# Minibinder variants against a GatB/YqeY domain-containing protein

The target was a bacterial GatB/YqeY domain-containing protein.

Target sequence: MGLKERLQEDLKAAMRAGDEPRKTAIRMALLAIRMAEVEAARPLSEDEILRVLQNEVKRRRETLEELERANRPDRLMAERAELEALLAYLPQPLTREEIEAMAREVIAEIGATSPAQLGEVMKRLMPRVRGRADGREVQEIVRRLLTEAAS

Starting binder: DIIELLEKALDLRSEILKSGSPEFIEKVRGLLSEIMELLREIASGEGDIEKKVAKLKKLRRKARRALKKHRAKEAS

Here is the predicted structure of the unmutated complex.
């Protein structure tokens, strides 16, 4: 069962349960998918659907951070609940330990020994962690590992 | 409420593409493109949302009237 079909089924369940935040989050996700399909003029692949959902989560995180700074507690509760509902459809993020293990693997594959090779390592590593790790965090980990290797 | 408007606009576009003749679809192609651009802008939070929602409602009504007229011609 594909992700779009899961969202469609879960919308029916959220409607039956009266789960307003879940209903709203799923409706916006399905709308975003439909709009992307119109732009592509074809059905989306599973990877494309996943990217649409990742973009929706990113947008909502930005809104949530803004509301937290503005100290708007009623809006915060609804935004958090909607964000949590969407996060259930994304792959679990990699832990720091998992990122380090993958980075060490790539460093060993290349034979990288210094921070000067950061770009080369990132070019090889980023496709493997895409969608499950923050690129800035990955880069910091790789830089640290390469600095250690040079010592 | 805004989500419902966007959903209904996409539904109408789908209905037009499914049931319209090739000549009718070409006739309304510009209108459908304008609707899709507004959908994109509203969904992304770009600009004056209130003004864009009002315009989308107007364009949706125009497209619905065009489809109704098209169907009446095909029925006679």
């Amino acid at each position: 069962m594909g992700l779009k079909e899961r969202l469609q089924e879960d919308l029916k369940a959220a409607m039956r349960a009266g789960d307003e935040p879940r209903k709203t989050a799923i409706r916006m996700a399905l709308l975003a998918i439909r709009m992307a399909e119109v732009e592509a003029a074809r059905p989306l692949s599973e990877d494309e659907i996943l990217r649409v959902l990742q973009n929706e989560v990113k947008r909502r995180r930005e809104t949530l951070e803004e509301l937290e700074r503005a100290n708007r507690p009623d809006r915060l509760m609804a935004e958090r609940a909607e964000l949590e509902a969407l996060l259930a459809y994304l792959p679990q993020p990699l832990t720091r330990e998992e990122i380090e293990a993958m980075a060490r693997e790539v460093i060993a594959e290349i034979g990288a020994t210094s921070p000067a090779q950061l770009g080369e390592v990132m070019k090889r590593l980023m496709p493997r962690v895409r969608g499950r790790a923050d690129g800035r965090e990955v880069q910091e980990i790789v830089r640290r590992l390469l600095t250690e290797a040079a010592s | 409420d805004i989500i419902e408007l966007l959903e209904k606009a996409l539904d109408l576009r789908s209905e037009i593409l499914k049931s319209g003749s090739p000549e009718f679809i070409e006739k309304v192609r510009g209108l459908l493109s304008e609707i899709m651009e507004l959908l994109r802008e509203i969904a992304s939070g770009e600009g004056d949302i209130e003004k864009k929602v009002a315009k989308l409602k107007k364009l949706r009504r125009k497209a619905r009237r065009a489809l109704k007229k098209h169907r009446a011609k095909e029925a006679s």

Every structure and binding outcome described here was computed, and none was measured.

## E7K and A43K

The starting binder was the first template. Its Glu7, in helix 1, formed a salt bridge with target Arg27, and its Ala43, in helix 2, packed against target Met35. Under E7K and A43K, predicted binding was severely impaired, so the template stayed.

Lys7 only grazed target Leu31. Lys43 packed against target Ala32 and Met35 and paired with Glu56, but lay near the like-charged Arg59. The lost bridge and the new repulsion may both have hurt.

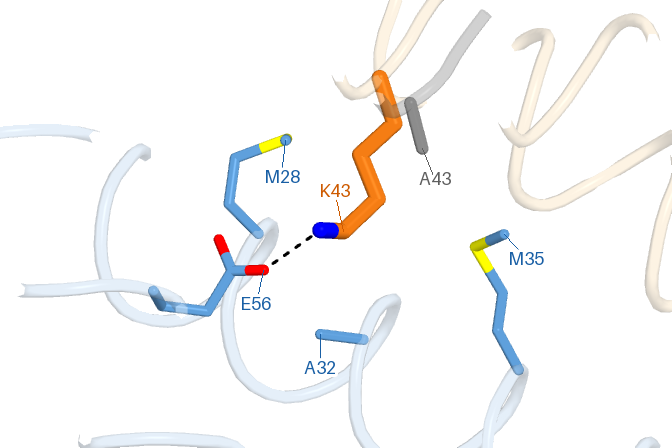
A43K beside target Met28, Ala32, Met35 and Glu56, with the old side chain gray, the new one orange and target residues blue. In every panel, a dashed line is a polar contact in that particular model; the text follows the consensus of the predictions, so the two can differ.

## D11E

Binder Asp11, in helix 1, formed a salt bridge with target Arg34. Carrying D11E, the binder was expected to attach much less firmly, and the replacement was dropped.

Glu11 hardly reached Arg34, and binder Leu10 lost target Leu31. The charge was unchanged, so the extra methylene probably misplaced the carboxylate: salt bridges depend on geometry too.

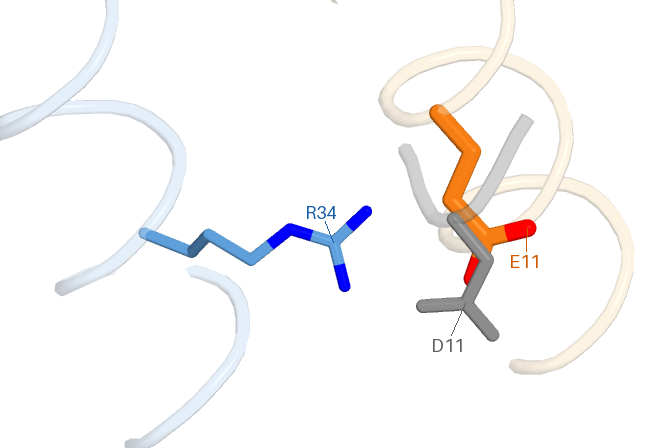
D11E beside target Arg34.

## E7Y and M36L

E7Y replaced the binder's partner for target Arg27, while M36L altered a helix 2 residue resting on target Val38. With both adopted, the binder was predicted to bind far more loosely, and neither was kept.

No reliable pose emerged. Tyrosine cannot supply glutamate's charge, and branched leucine is less adaptable than methionine, but their effects could not be separated.

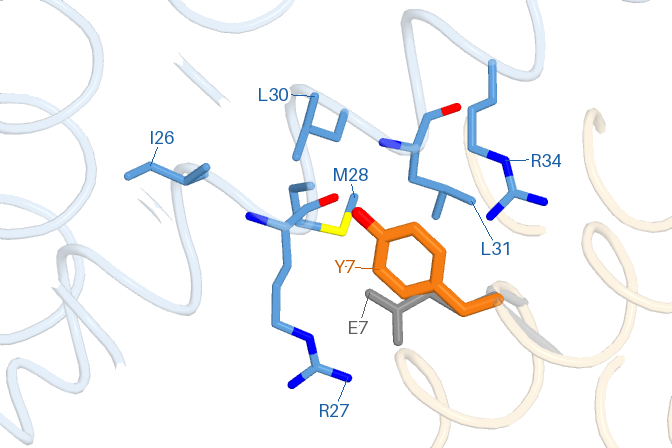
E7Y overlaid on the template's pose, near target Arg27, Leu31 and Arg34.

## L6Y and A43L

Binder Leu6, in helix 1, packed against target Leu31, and binder Ala43 against target Met35. Carrying L6Y and A43L, the binder was modelled to bind far worse than the template, which stood.

Its placement was uncertain. Both side chains grew, so crowding was possible, though neither could be singled out.

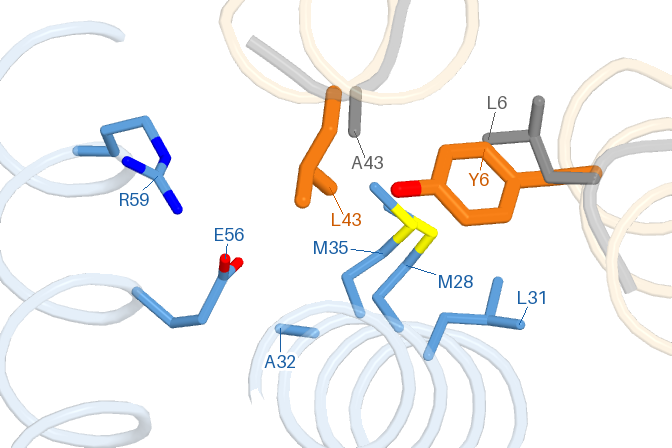
L6Y and A43L near target Leu31, Ala32 and Met35.

## L10V and E41Q

Binder Leu10, in helix 1, lay against target Leu31 and Arg34, whereas Glu41, in helix 2, had no steady target partner. The L10V and E41Q mutant was predicted to bind much less avidly and was set aside.

Val10 kept both partners, Gln41 still had none, and binder Leu39 gained target Met35. These contacts did not explain the loss, although valine's poorer fit to helices may have contributed.

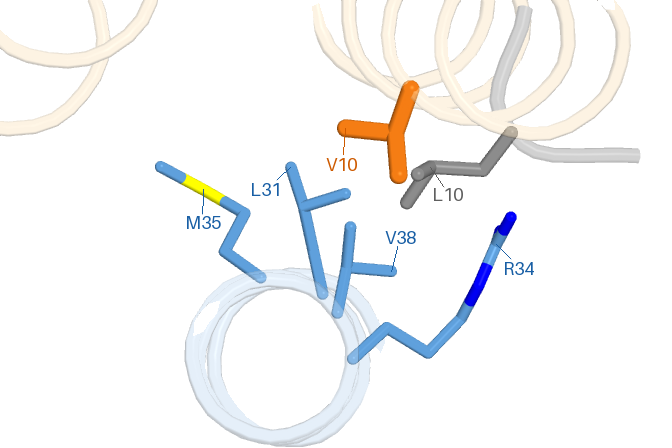
L10V among target Leu31, Arg34, Met35 and Val38.

## L6H and L10F

These replacements changed the two binder leucines touching target Leu31. With L6H and L10F in place, the binder fell far below the template in predicted binding and was discarded.

The complex could not be modelled confidently. Rigid rings, one of them polar, may have fitted poorly where aliphatic chains had been.

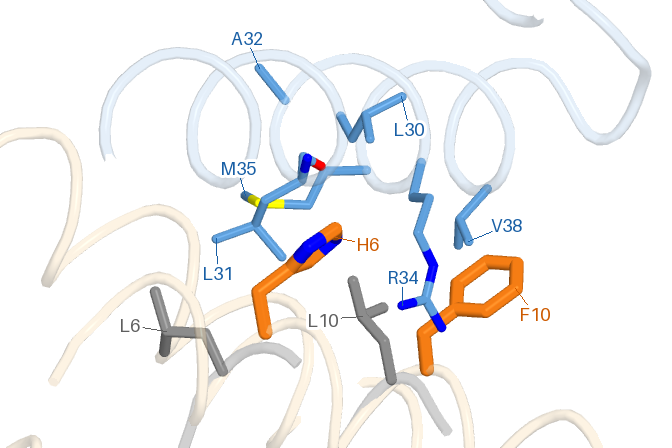
L6H and L10F overlaid on the template's pose, near target Leu31, Arg34 and Met35.

## I3Q and D11L

Binder Ile3, early in helix 1, packed against target Arg27 and Met28, while Asp11 paired with target Arg34. Computed binding under I3Q and D11L was greatly weakened, leaving the template unchanged.

There was no trustworthy pose to inspect. A nonpolar contact had turned polar and a charged one nonpolar, and either mismatch might have sufficed.

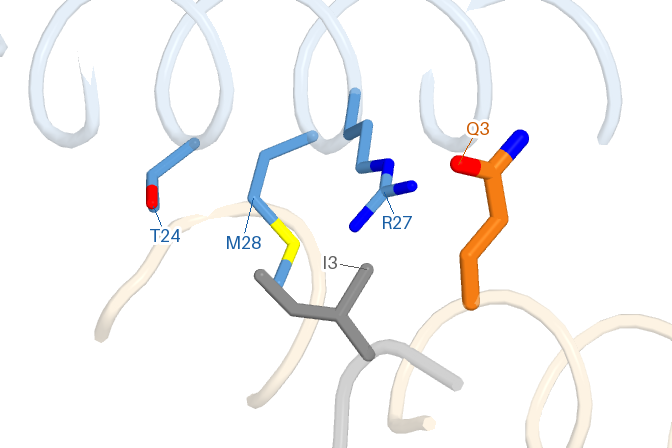
I3Q near target Thr24, Arg27 and Met28.

## I3F and D11N

The same binder positions, facing target Arg27, Met28 and Arg34, next received I3F and D11N. This mutant was expected to attach far less firmly and was not retained.

Again the pose was unresolved. Asparagine resembles aspartate in size but cannot form a salt bridge, a plausible cost, though the bulkier Phe3 could also have been responsible.

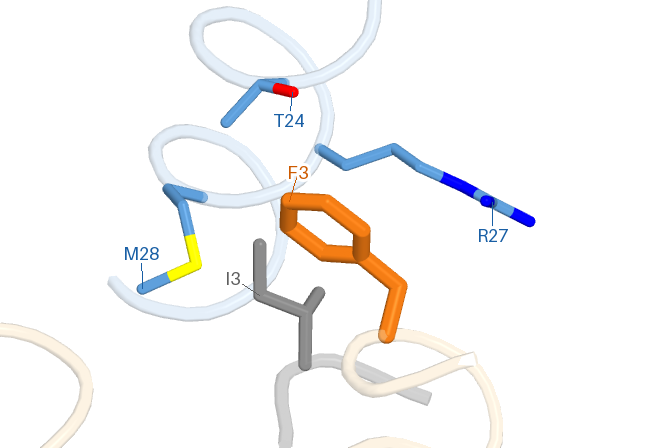
I3F near target Thr24, Arg27 and Met28.

## E7Q and R13P

In helix 1, binder Glu7 paired with target Arg27, and Arg13 leaned on target Val38. Once E7Q and R13P were introduced, the binder was predicted to bind much more loosely, so the template remained.

No dependable binding mode appeared. Glutamine removed a charge, while proline, lacking a backbone amide hydrogen, may have disrupted the helix.

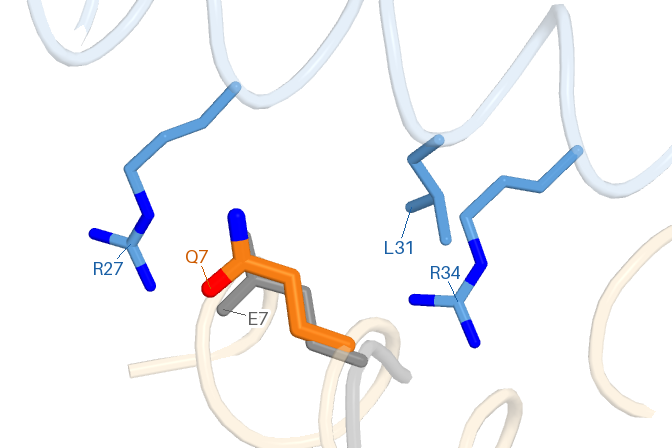
E7Q overlaid on the template's pose, near target Arg27, Leu31 and Arg34.

## L6Q and L10F

Binder Leu6 and Leu10 shared target Leu31, with Leu10 also touching Arg34. Carrying L6Q and L10F, the binder was computed to bind far worse than the template and was rejected.

Its position on the target was uncertain. Both Phe10 mutants also had a polar residue at position 6, so phenylalanine could not be blamed alone.

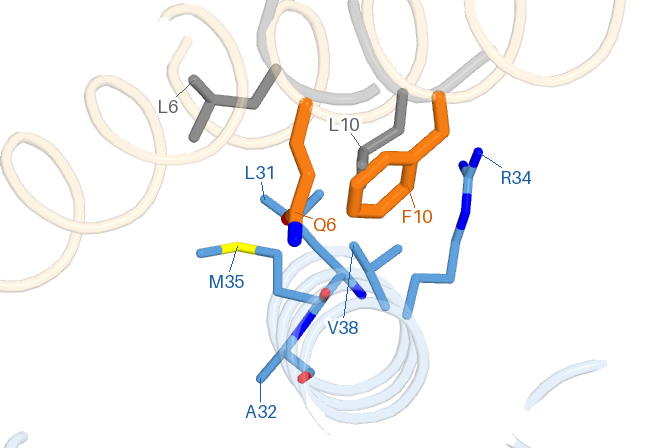
L6Q and L10F overlaid on the template's pose, near target Leu31, Arg34 and Met35.

## L39V and R40K

Binder Leu39 and Arg40, in helix 2, each only brushed target Met35. The L39V and R40K mutant was predicted to bind more avidly and became the template.

Val39 packed against target Met35, and Lys40 formed a salt bridge with target Glu39. The shorter side chains may have let helix 2 sit more snugly, although neither was tried alone.

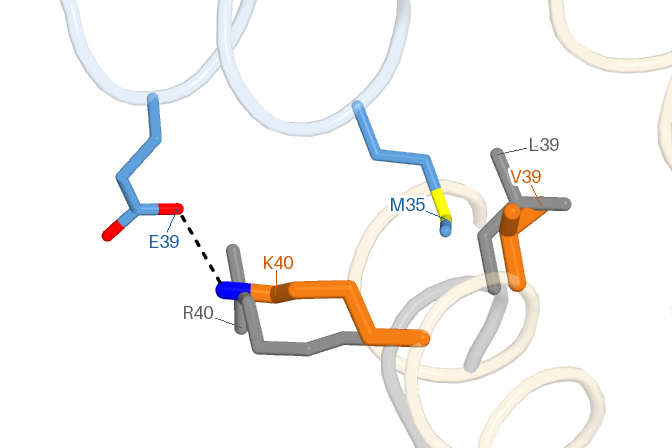
L39V and R40K beside target Met35 and Glu39.

## A43D and S44Y

Binder Ala43 rested on target Met35, and neighboring Ser44 made slight contact with target Arg59. With A43D and S44Y in place, the binder greatly underperformed the template in prediction, and both were dropped.

Asp43 kept Met35 and paired with Arg59 but approached the like-charged target Glu56. Tyr44 packed against Arg59. Asp43 mirrored Lys43, suggesting that either charge here met a repelling neighbor, though both came with another replacement.

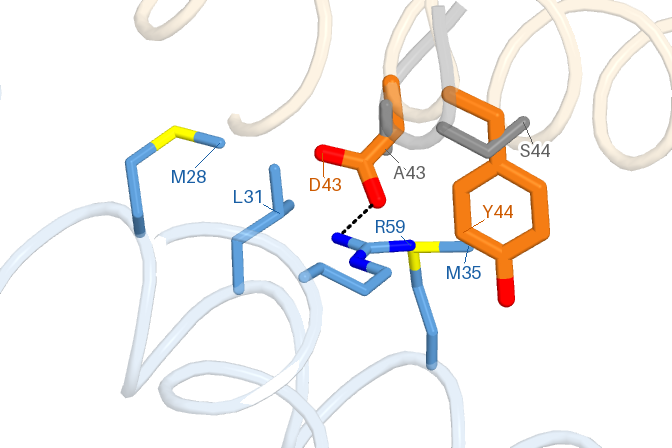
A43D and S44Y near target Met28, Leu31, Met35 and Arg59.

## L10V and D11S

Binder Leu10 touched target Leu31 and Arg34, and Asp11 formed a salt bridge with that arginine. Predicted binding under L10V and D11S was sharply impaired, so the template was kept.

Val10 added target Met35 to its partners, but Ser11 scarcely touched Arg34. Binder Met36 and Ala43 also lost target Val38 and Met35, respectively. The missing bridge was a likely factor, though Val10 may have shared responsibility.

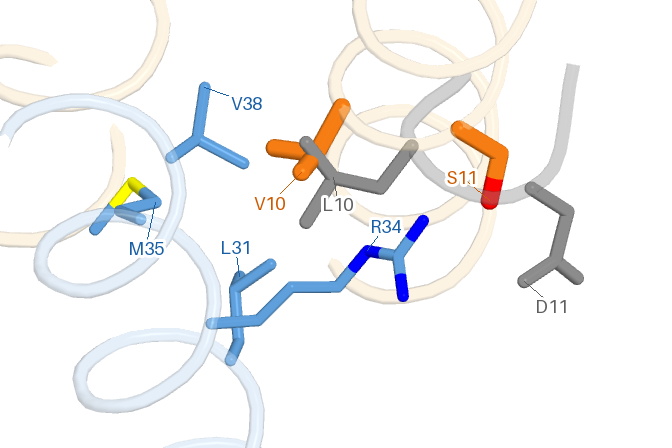
L10V and D11S near target Leu31, Arg34, Met35 and Val38.

## A43H

Binder Ala43 offered target Met35 only a methyl group. Carrying A43H, the binder was expected to attach more firmly, and this mutant became the template.

His43 packed against target Met28, Leu31 and Met35 and hydrogen-bonded to the Met28 backbone. Target Leu31 also traded binder Leu10 for Glu7. A mostly neutral ring probably suited this spot by combining packing with hydrogen bonding, which leucine cannot do, without the charge of lysine or aspartate.

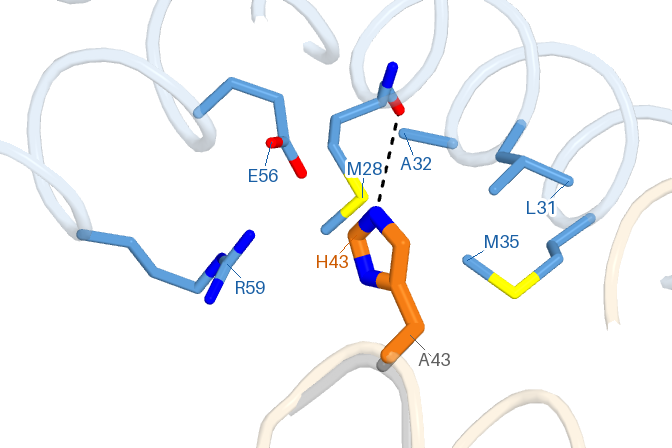
A43H among target Met28, Leu31, Ala32, Met35, Glu56 and Arg59.

## E7P

Binder Glu7 now both paired with target Arg27 and packed against Leu31. With E7P adopted, the binder was predicted to bind far more loosely, and the replacement was discarded.

Pro7 merely skimmed target Arg34. Binder Asp1 lost its own bridge to target Arg27, Ile3 shifted from target Met28 to Thr24, and Arg13 left target Val38. Binder Leu10 regained target Leu31 and made a backbone hydrogen bond to Arg34. Charge loss and helix distortion probably combined to unseat helix 1.

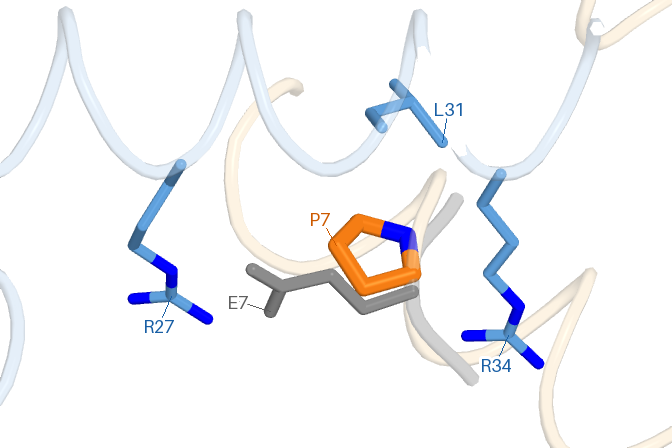
E7P near target Arg27, Leu31 and Arg34.

## L10E

In this template, binder Leu10 packed against target Arg34. Carrying L10E, the binder was modelled to bind much worse and was not taken forward.

Glu10 touched Arg34 without forming a salt bridge, and binder Glu7 lost target Leu31. Placing an unpaired charge beside a hydrophobic patch was probably costly.

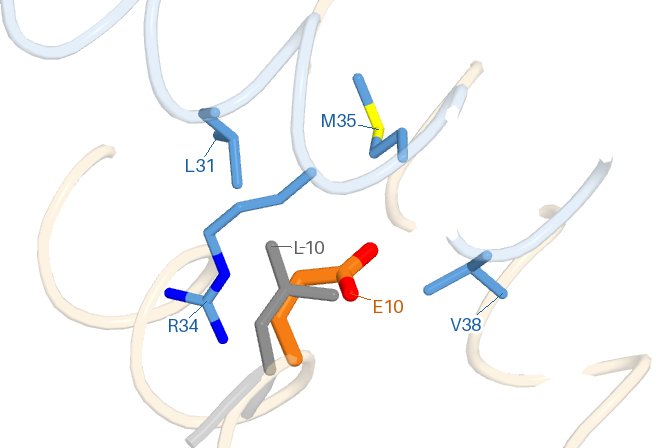
L10E among target Leu31, Arg34, Met35 and Val38.

## I3M and I35M

Binder Ile3 lay on target Arg27 and Met28, while binder Ile35, in helix 2, made no lasting target contact. The I3M and I35M mutant was predicted to bind less avidly, so the template stood.

Both methionines preserved that pattern. However, binder His43 lost target Leu31 and its hydrogen bond to the Met28 backbone, bonding to Glu56 instead, and Leu31 traded binder Glu7 for Leu10. Either replacement may have nudged the helices.

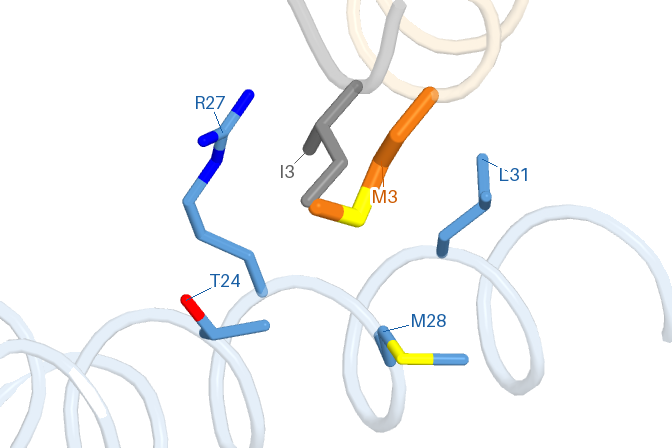
I3M near target Thr24, Arg27, Met28 and Leu31.

## L6M and L17T

Binder Leu6 packed against target Leu31, and Leu17, farther along helix 1, had no steady target contact. With L6M and L17T in place, the binder was predicted to outperform the template and replaced it.

Met6 kept Leu31, and Thr17 remained unengaged. Binder Leu10 regained target Leu31, Met36 added target Met35, and His43 gained a hydrogen bond to target Arg59. Flexible, nonpolar methionine may have let the surfaces settle together, though Thr17 could have helped indirectly.

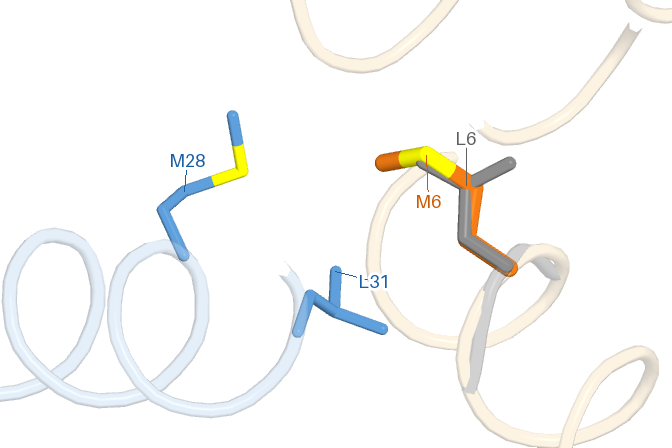
L6M beside target Met28 and Leu31.

## The resulting design

The best design carried L6M, L17T, L39V, R40K and A43H. It was predicted to bind far better than the starting binder, with a confidently modelled interface.

Final binder: DIIELMEKALDLRSEITKSGSPEFIEKVRGLLSEIMELVKEIHSGEGDIEKKVAKLKKLRRKARRALKKHRAKEAS

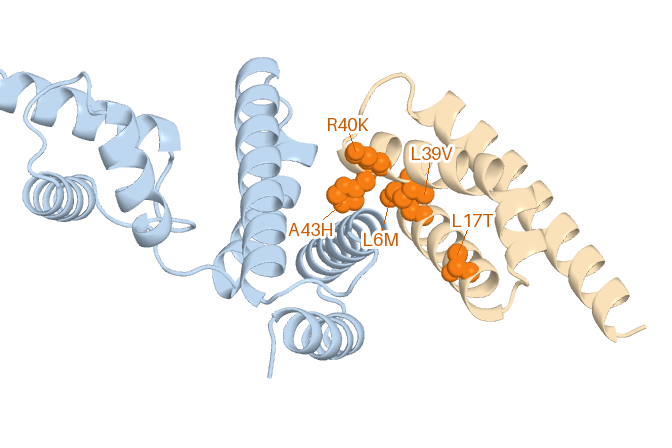
The final complex, with the target pale blue, the binder pale orange and side chains that differ from the start as orange spheres.

## What this target wants

The predictions favored nonpolar cover over target Met28, Leu31, Met35 and Val38. Binder Ile3, Met6 and Leu10 supplied it from helix 1, helped by the stalk of Arg13, and Met36 and Val39 supplied it from helix 2. Histidine at binder position 43 added both packing and hydrogen bonds.

Around this patch, they favored complementary charges: binder Asp1 and Glu7 for target Arg27, the short Asp11 for target Arg34, and Lys40 for target Glu39.

They disfavored lengthening Asp11, putting proline in helix 1 and charging position 10. On weaker evidence from paired replacements, they also argued against neutralizing positions 7 or 11, aromatic or polar residues at 3 and 6, valine or phenylalanine at 10, and either charge at 43, near target Glu56 and Arg59.